The binder covers a largely nonpolar surface of antilipopolysaccharide factor isoform 5 from Penaeus chinensis. Helical stretches rich in leucine and valine form much of it, and beside them lie two strands joined by a short loop. Every structure and outcome described here comes from a predictive model, and binding was never measured.

Target sequence: MTSSTSRASVFPLVCFLLIASASARPQLGDILGSLVTTFVENAVKTTETTILDNYCLLSRSPYLKKLEVHYRAELKCPGWTTIVGKGRDHTNPTNSELDAIKDFIRQALEKGLVTDEEAAQYL

Starting binder, a 90-residue minibinder: MVEMLADLLRAAADNDDERDFSKVAEAMVFYLYFNGNEGEVEEALEYLRALRRMMRRRPRSRRQRRMMKILERLYRTVERRLRELQRESA

Structure prediction before any mutation:
């Protein structure tokens, strides 16, 4: 059930947009905004990864900058720390993901959660 | 889906509605990047070329000039997407 909804989540909005476009209405901009929001939510990718033997979630999200697709990323390791690593503003999503990991590790260093030796492999 | 989005772009341009024009352009980029196949991207380029020709013949209000700038950006982005897909299929 849940796996089928991710593919189907775009379909209801596409159907709604088709209906809305046929019925001349003043809210077209709001409907298009909702459609874009749904496309963005469906394009979010979250992967599981391990940072220094800790379970972590690495996510990336697309956004548009002058109609060009860019990515932002976050690294969270909820069983370990509340730190959120953030990476932004790359057209290559891998670069945003790498920035998120580095940002996380720099914050962990500052808080004494990792040693310089542990951090070196990520920086 | 491409034809519908292209028709909405044309309608927004006809109505001098830059806000809607920009939002439809964004929706087209997301659709083509995350759901569109090579054929749909080619179809989109055909519609955008036609729209560009039509808009070039219009009197150029301030809003029409801004929408033309948006259209040129949209065209470049969709063209880049086509090249990416062609590399993947080669």
């Amino acid at each position: 059930m849940t796996s089928s909804t991710s593919r189907a989540s775009v379909f209801p909005l596409v159907c709604f947009l088709l209906i809305a476009s046929a019925s001349a209405r003043p809210q077209l901009g709001d409907i298009l905004g909702s459609l874009v929001t749904t496309f963005v939510e469906n394009a979010v990718k979250t992967t599981e990864t391990t940072i220094l033997d800790n379970y972590c979630l690495l996510s990336r999200s697309p956004y548009l900058k002058k109609l060009e697709v860019h990515y932002r990323a976050e690294l969270k390791c909820p069983g370990w720390t509340t730190i959120v690593g953030k990476g932004r503003d790359h057209t290559n999503p891998t670069n945003s993901e790498l920035d998120a990991i580095k940002d996380f590790i720099r914050q962990a260093l500052e808080k004494g959660l990792v040693t310089d030796e542990e951090a070196a492999q990520y920086l | 889906m491409v034809e519908m989005l292209a028709d909405l772009l044309r309608a927004a341009a006809d109505n001098d509605d830059e806000r809607d024009f920009s939002k439809v352009a964004e929706a087209m980029v997301f659709y083509l990047y995350f759901n569109g196949n090579e054929g749909e991207v080619e179809e989109a380029l055909e519609y955008l070329r036609a729209l560009r020709r039509m808009m070039r013949r219009r009197p150029r209000s301030r809003r029409q000039r801004r929408m033309m700038k948006i259209l040129e950006r949209l065209y470049r982005t969709v063209e880049r997407r086509l090249r990416e897909l062609q590399r993947e299929s080669a």

The binder's first helix meets the target around L18 and L28, its second runs from target L32 past F39 to the strands, and its fourth lies against target K66, L67 and E68. Each step alters the parent sequence, the best design so far. Substituted residues always belong to the binder, and the partners they touch to the target.

The first step combines E26->Q, F34->Q, I70->L and R80->M. E26 rests on L64 and L67, F34 covers A43, P62 and V69, I70 grazes L67, and R80 forms a salt bridge with E68. Predicted affinity decreases, and the binder has no reliable placement. Putting a polar amide on a nonpolar patch at position 34 may contribute, but no substitution is isolated.

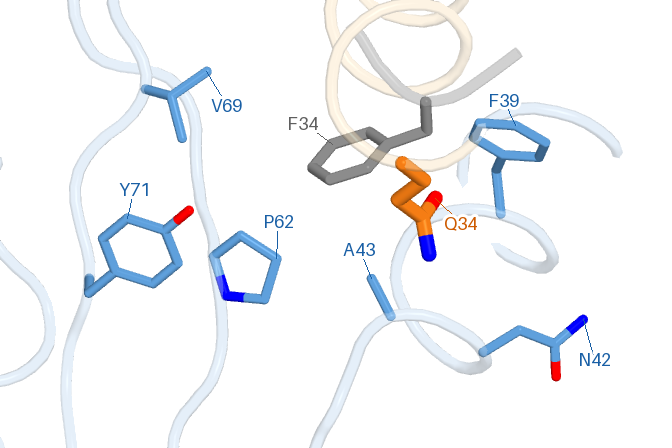
F34->Q, with the old side chain gray, the new one orange, and target residues including A43, P62 and V69 blue. In every panel, a dashed line is a polar contact in that particular model; the discussion ignores those that don't recur across predictions.

M1->L, L5->Y and L8->Y alter the binder's N-terminal end, where M1 touches V14, L5 has no stable partner and L8 meets L28. The variant ranks lower. Y8 still reaches L28, but L1 loses V14 and Y5 finds nothing, so the added aromatic bulk appears to buy no interface.

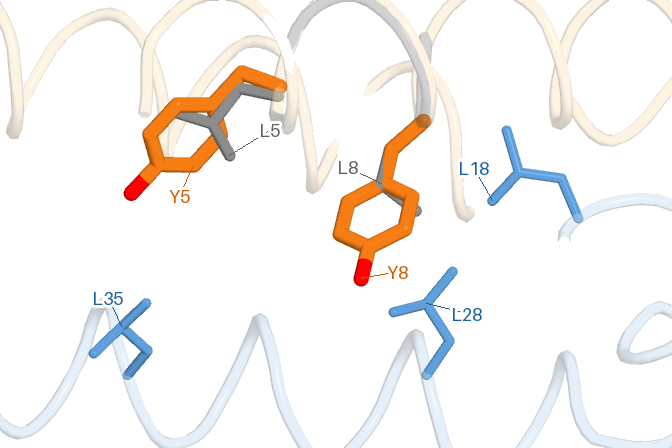
L8->Y and L5->Y near target L18, L28 and L35, with the old binder overlaid on the new pose.

Next come L8->W, A25->F and Y31->F, at residues that touch L28, L67 and F39 respectively. The modelled interface deteriorates sharply, leaving the pose uncertain. Large rings at positions 8 and 25 could crowd the target, though this is conjecture.

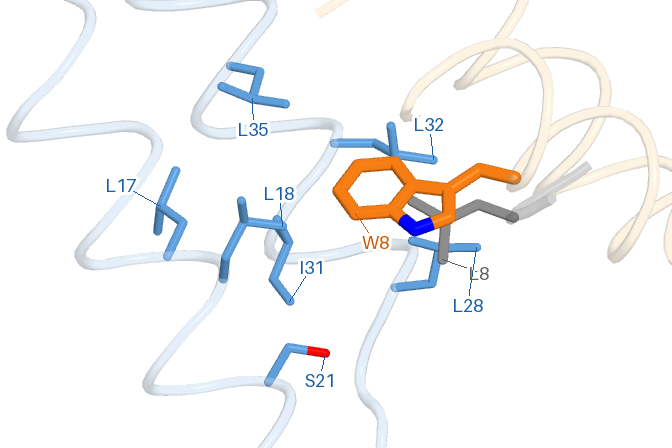
L8->W among target L17, L18, L28 and L32.

K23->I, A25->L, V29->A and F30->M all fall in the second helix. K23 lies over G29 and L32, A25 against L67, V29 against L64 and L67, and F30 amid V36, F39, V40, Y63 and L64. This design comes out far behind in the prediction. No dependable pose emerges, perhaps because so much of the central surface is reshaped at once.

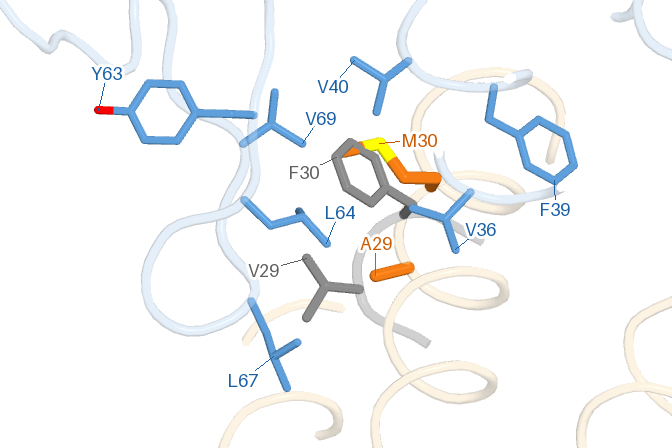
F30->M and V29->A beside target V36, F39, V40, L64 and L67.

Another step joins M4->L, F30->Y, L74->Y and R80->G. M4 contacts L18, F30 fills the central site, L74 skims L67 and R80 pairs with E68. Predicted affinity decreases steeply, and the model cannot settle on a placement. A buried hydroxyl at position 30 and a helix-loosening glycine at 80 are both plausible liabilities.

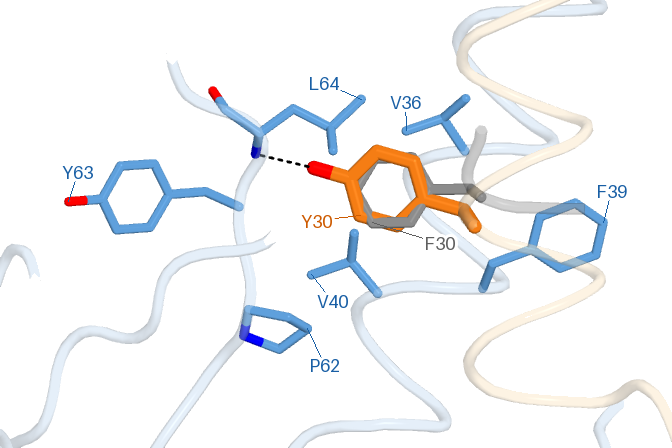
F30->Y with target V36, F39, V40 and L64.

F30->L alone replaces the ring held among V36, F39, V40, Y63 and L64. The ranking is essentially unchanged. Leucine keeps all these partners except Y63, suggesting that the site does not require aromaticity.

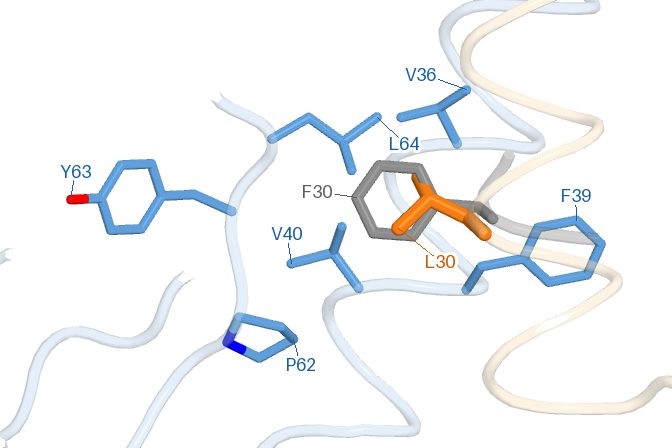
F30->L facing target V36, F39, V40, Y63 and L64.

M1->W, L8->V and D20->W replace a contact with V14 and both residues that meet L28. The result ranks worse. W1 moves to F11, V8 to I19, and W20 spreads over L28, G29 and L32, while binder K23 loses G29. The new contacts seem to displace existing ones without compensating for them.

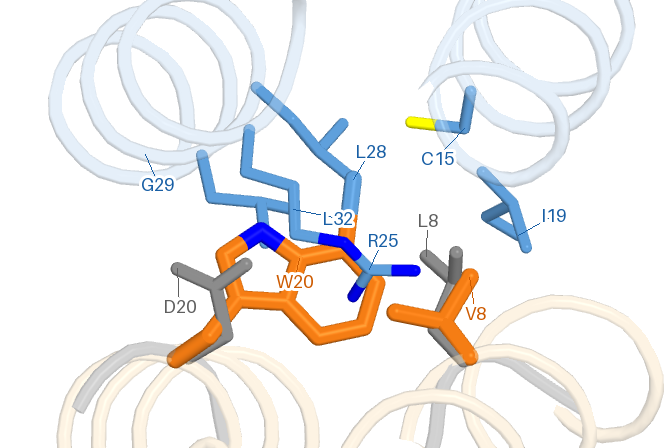
D20->W and L8->V near target I19, L28, G29 and L32, with the old binder superimposed on the new pose.

D20->S changes only the aspartate that lies against L28. Predicted affinity decreases. Serine merely brushes R25, L28 and L32, and binder K23 again loses G29. Aspartate may help position the start of the second helix, or its charge may suit the nearby target R25.

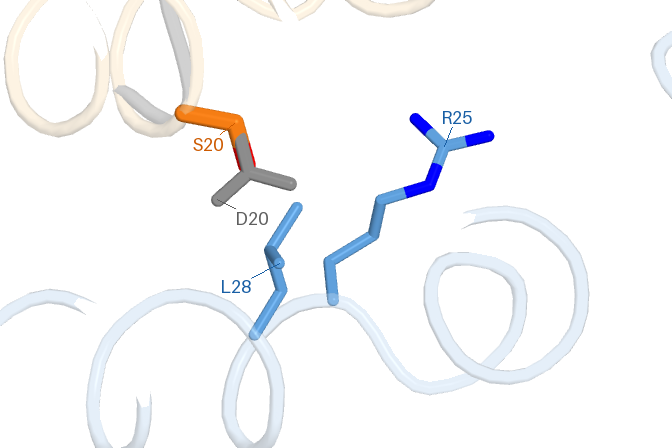
D20->S beside target R25 and L28, with the old binder laid over the new pose.

R73->K exchanges one positive side chain for another where R73 presses against the like-charged K66. The variant comes out behind in the prediction. Lysine touches K66, L67 and E68 and even forms a salt bridge with E68, so the contacts do not explain the loss.

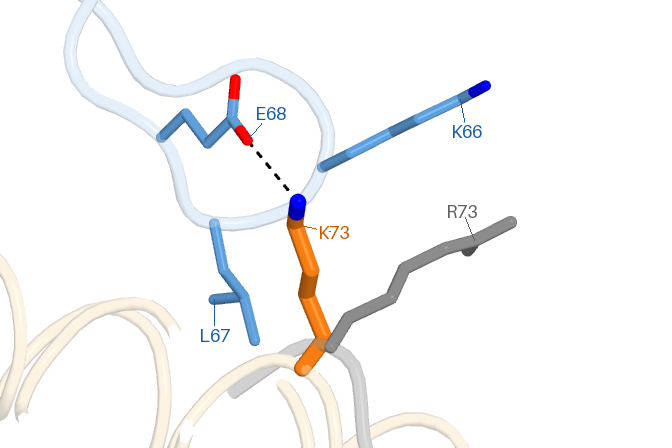
R73->K next to target K66, L67 and E68.

L8->I, K23->L and T77->S are tested together. L8 touches L28, K23 covers G29 and L32, and T77 hydrogen-bonds to the backbone of L67. Predicted affinity holds about level. L23 and S77 preserve those interactions, consistent with lysine's hydrocarbon stem and threonine's hydroxyl doing the work, while I8 only grazes L18.

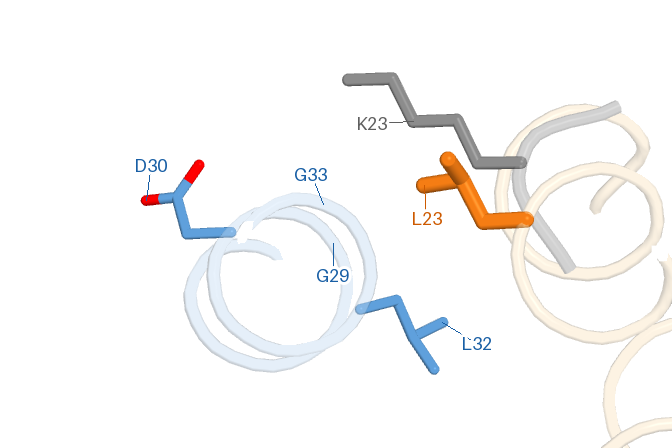
K23->L over target G29, L32 and G33.

The following step makes F30->L, I70->M, R73->N and Q86->E. F30 occupies the central site, I70 skims L67, R73 abuts K66, and Q86 has no stable partner. The design ranks higher and becomes the parent sequence, carrying all four substitutions forward. L30 holds the central site, M70 still skims L67, E86 stays free, and N73 and binder T77 both rest on L67. Since F30->L was neutral alone, relief of repulsion from K66 is a reasonable, unproven explanation.

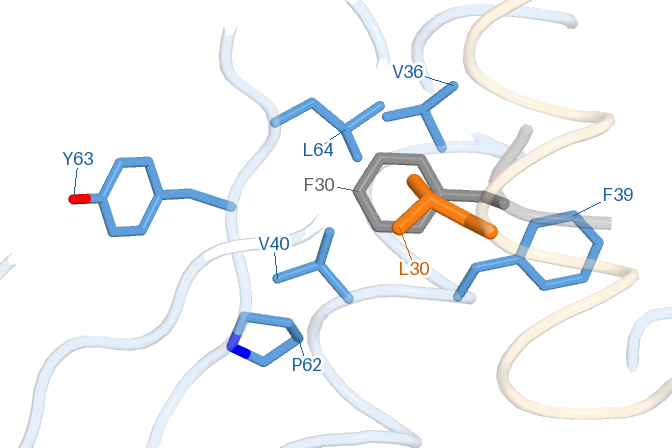
F30->L amid target V36, F39, V40 and L64.

D20->A trims a residue that now lightly touches R25, L28 and L32. The modelled interface deteriorates markedly. Alanine only grazes S23, and distant binder E26 loses L67. As with serine, the effect reaches other residues, suggesting that aspartate helps seat the whole helix.

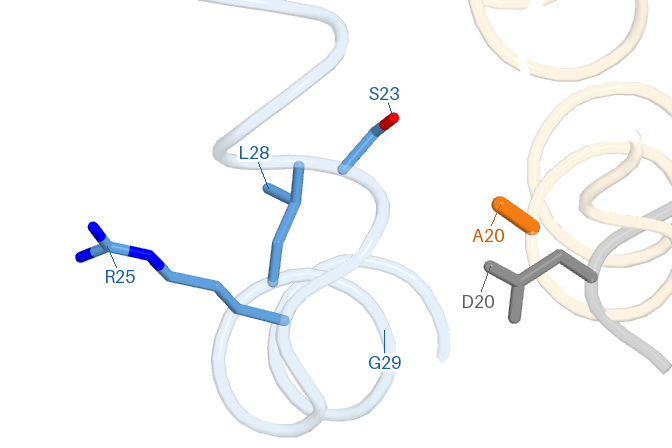
D20->A near target S23, R25, L28 and G29.

F34->S, N35->S and R80->V remove the ring on A43, P62, V69 and Y71, a faint contact with F39, and the salt bridge to E68. The design ranks far lower, and its pose shifts. S34 moves to T38 and F39 with a backbone hydrogen bond to N42, S35 brushes T38 and N42, and V80 has no partner. Losing the ring probably frees the helix to slide.

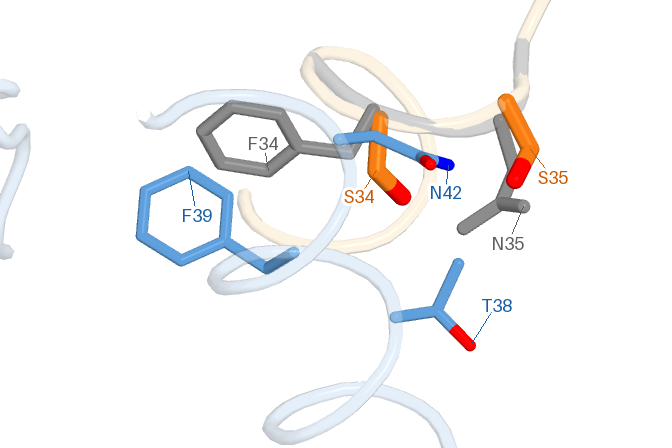
F34->S and N35->S by target T38, F39 and N42, with the old binder overlaid on the new pose.

R80->H alone alters the partner of E68. The prediction scarcely moves. Histidine makes no lasting contact, so the salt bridge appears dispensable, as ion pairs exposed to water often are.

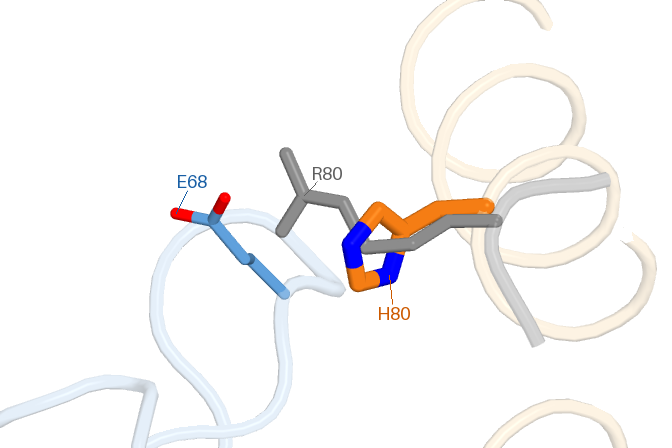
R80->H and target E68.

L8->I is tried singly, in a parent sequence where L8 has no stable partner. Predicted affinity increases greatly, and I8 is carried forward. Isoleucine settles against L17 and S21, its branched shape apparently fitting where leucine did not. It belonged to a neutral combination earlier, so its value may depend on the surrounding sequence.

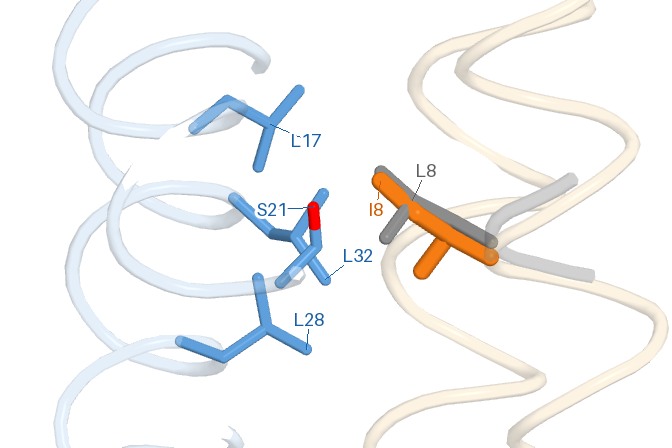
L8->I among target L17, S21, L28 and L32.

E26->K, A27->G, L30->S and F34->I run along the second helix. E26 touches L64 and L67, A27 skims L35, V36 and F39, L30 fills the central site, and F34 covers A43, P62 and Y71. The variant comes out far behind in the prediction, in a shifted pose. K26 keeps its partners and G27 brushes L32 and L35, but S30 and I34 drift toward L35. Shrinking two nonpolar anchors likely releases the helix from the strands.

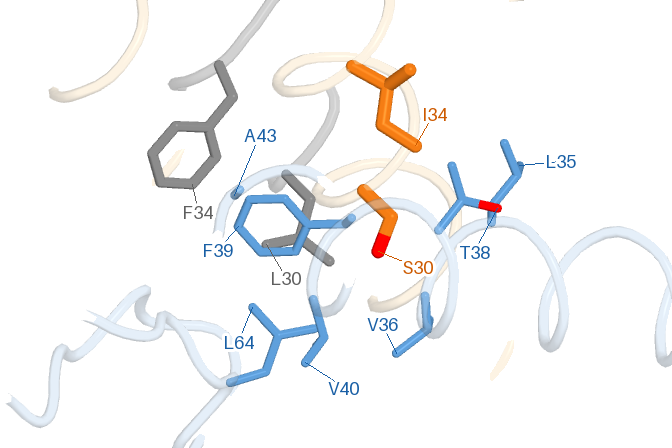
L30->S and F34->I with target L35, V36, T38 and F39.

V24->A, E26->Q and Y33->W change residues touching L32, the L64 and L67 pair, and V69 respectively. The modelled interface improves, and all three enter the parent sequence. Each keeps its partners, while binder I8 gains L28 and L32 and binder M70 closes on L67. A smaller residue at 24 may make room for I8, and neutral glutamine may suit leucine neighbours, though the credit cannot be divided.

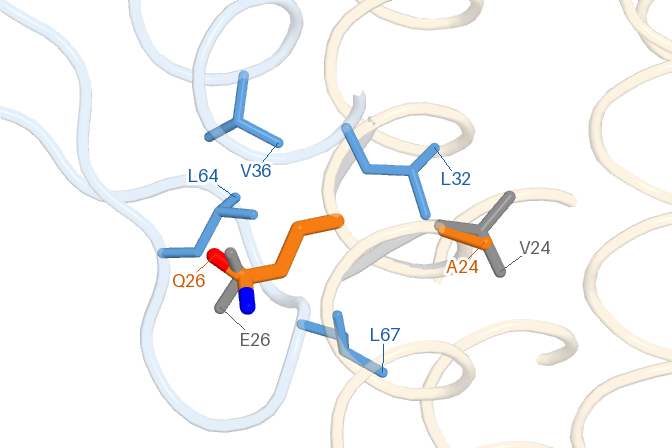
E26->Q and V24->A near target L32, V36, L64 and L67.

M4->V, D20->Y, Y31->V and F34->Y follow. M4 meets L17 and L18, D20 skims L28, G29 and L32, Y31 lies on F39, and F34 spans A43, P62, V69 and Y71. The design ranks much worse. V4 moves to C15, Y20 touches G29 and hydrogen-bonds to the backbone of R25, V31 keeps F39, and Y34 retains only A43. Binder I8 and A24 also lose L32, so the new hydrogen bond seems poor compensation for lost packing.

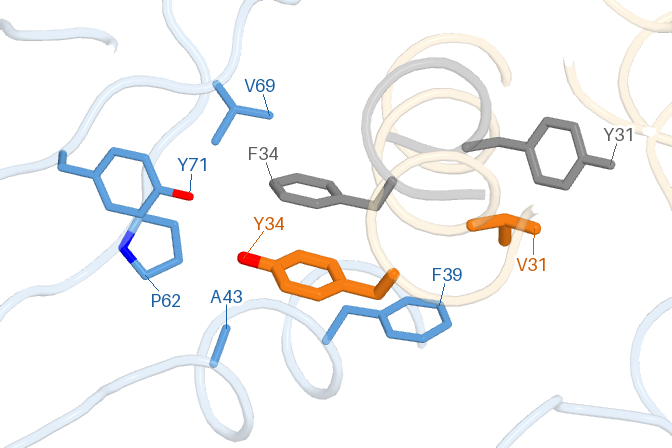
F34->Y and Y31->V beside target F39, A43, P62, V69 and Y71.

A25->L enlarges a side chain that sits against L67. Predicted affinity decreases. Leucine still touches L67, but binder Q26, V29 and M70 all lose it, as though the extra bulk props the surfaces apart.

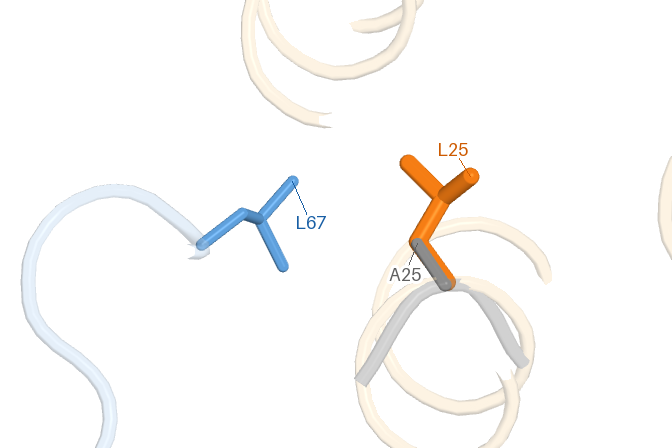
A25->L against target L67.

The best design overall carries L8->I, V24->A, E26->Q, F30->L, Y33->W, I70->M, R73->N and Q86->E. It ranks far above the starting binder, with a confidently predicted interface.

Final sequence: MVEMLADILRAAADNDDERDFSKAAQAMVLYLWFNGNEGEVEEALEYLRALRRMMRRRPRSRRQRRMMKMLENLYRTVERRLRELERESA

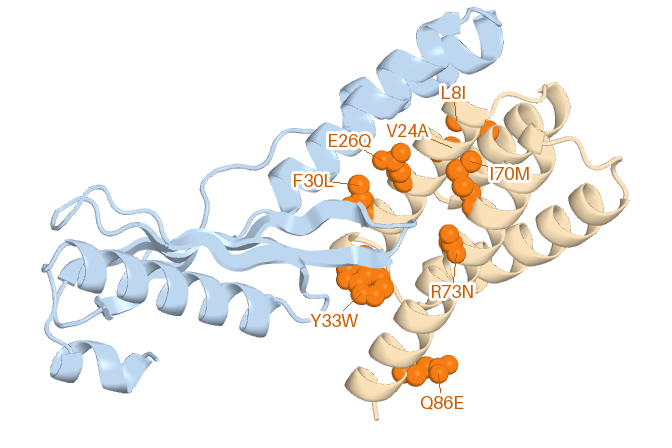
The final complex, with the target pale blue, the binder pale orange and the side chains that differ from the start as orange spheres.

For this target, the predictions favor a closely fitted nonpolar surface. Binder M4 and especially I8 cover the region of target L17, L18, L28 and L32, with K23 and A24 adjoining on L32. Position 30 takes leucine or phenylalanine against target V36, F39, V40 and L64. Aromatic residues at 31, 33 and 34 cover target F39, V69 and the patch around P62, and every variant lacking F34 falls behind, though always with other substitutions present.

Around target L67, the predictions favor a small residue at 25, flanked by Q26, V29 and M70, with a hydroxyl at 77 for the backbone and, more tentatively, a neutral residue at 73 beside target K66. Aspartate is worth keeping at 20 despite its light contacts, whereas the salt bridge from 80 is optional. The changes to avoid are added bulk at 25, replacement of D20, and probably large rings at 8 or small polar residues at 30 and 34.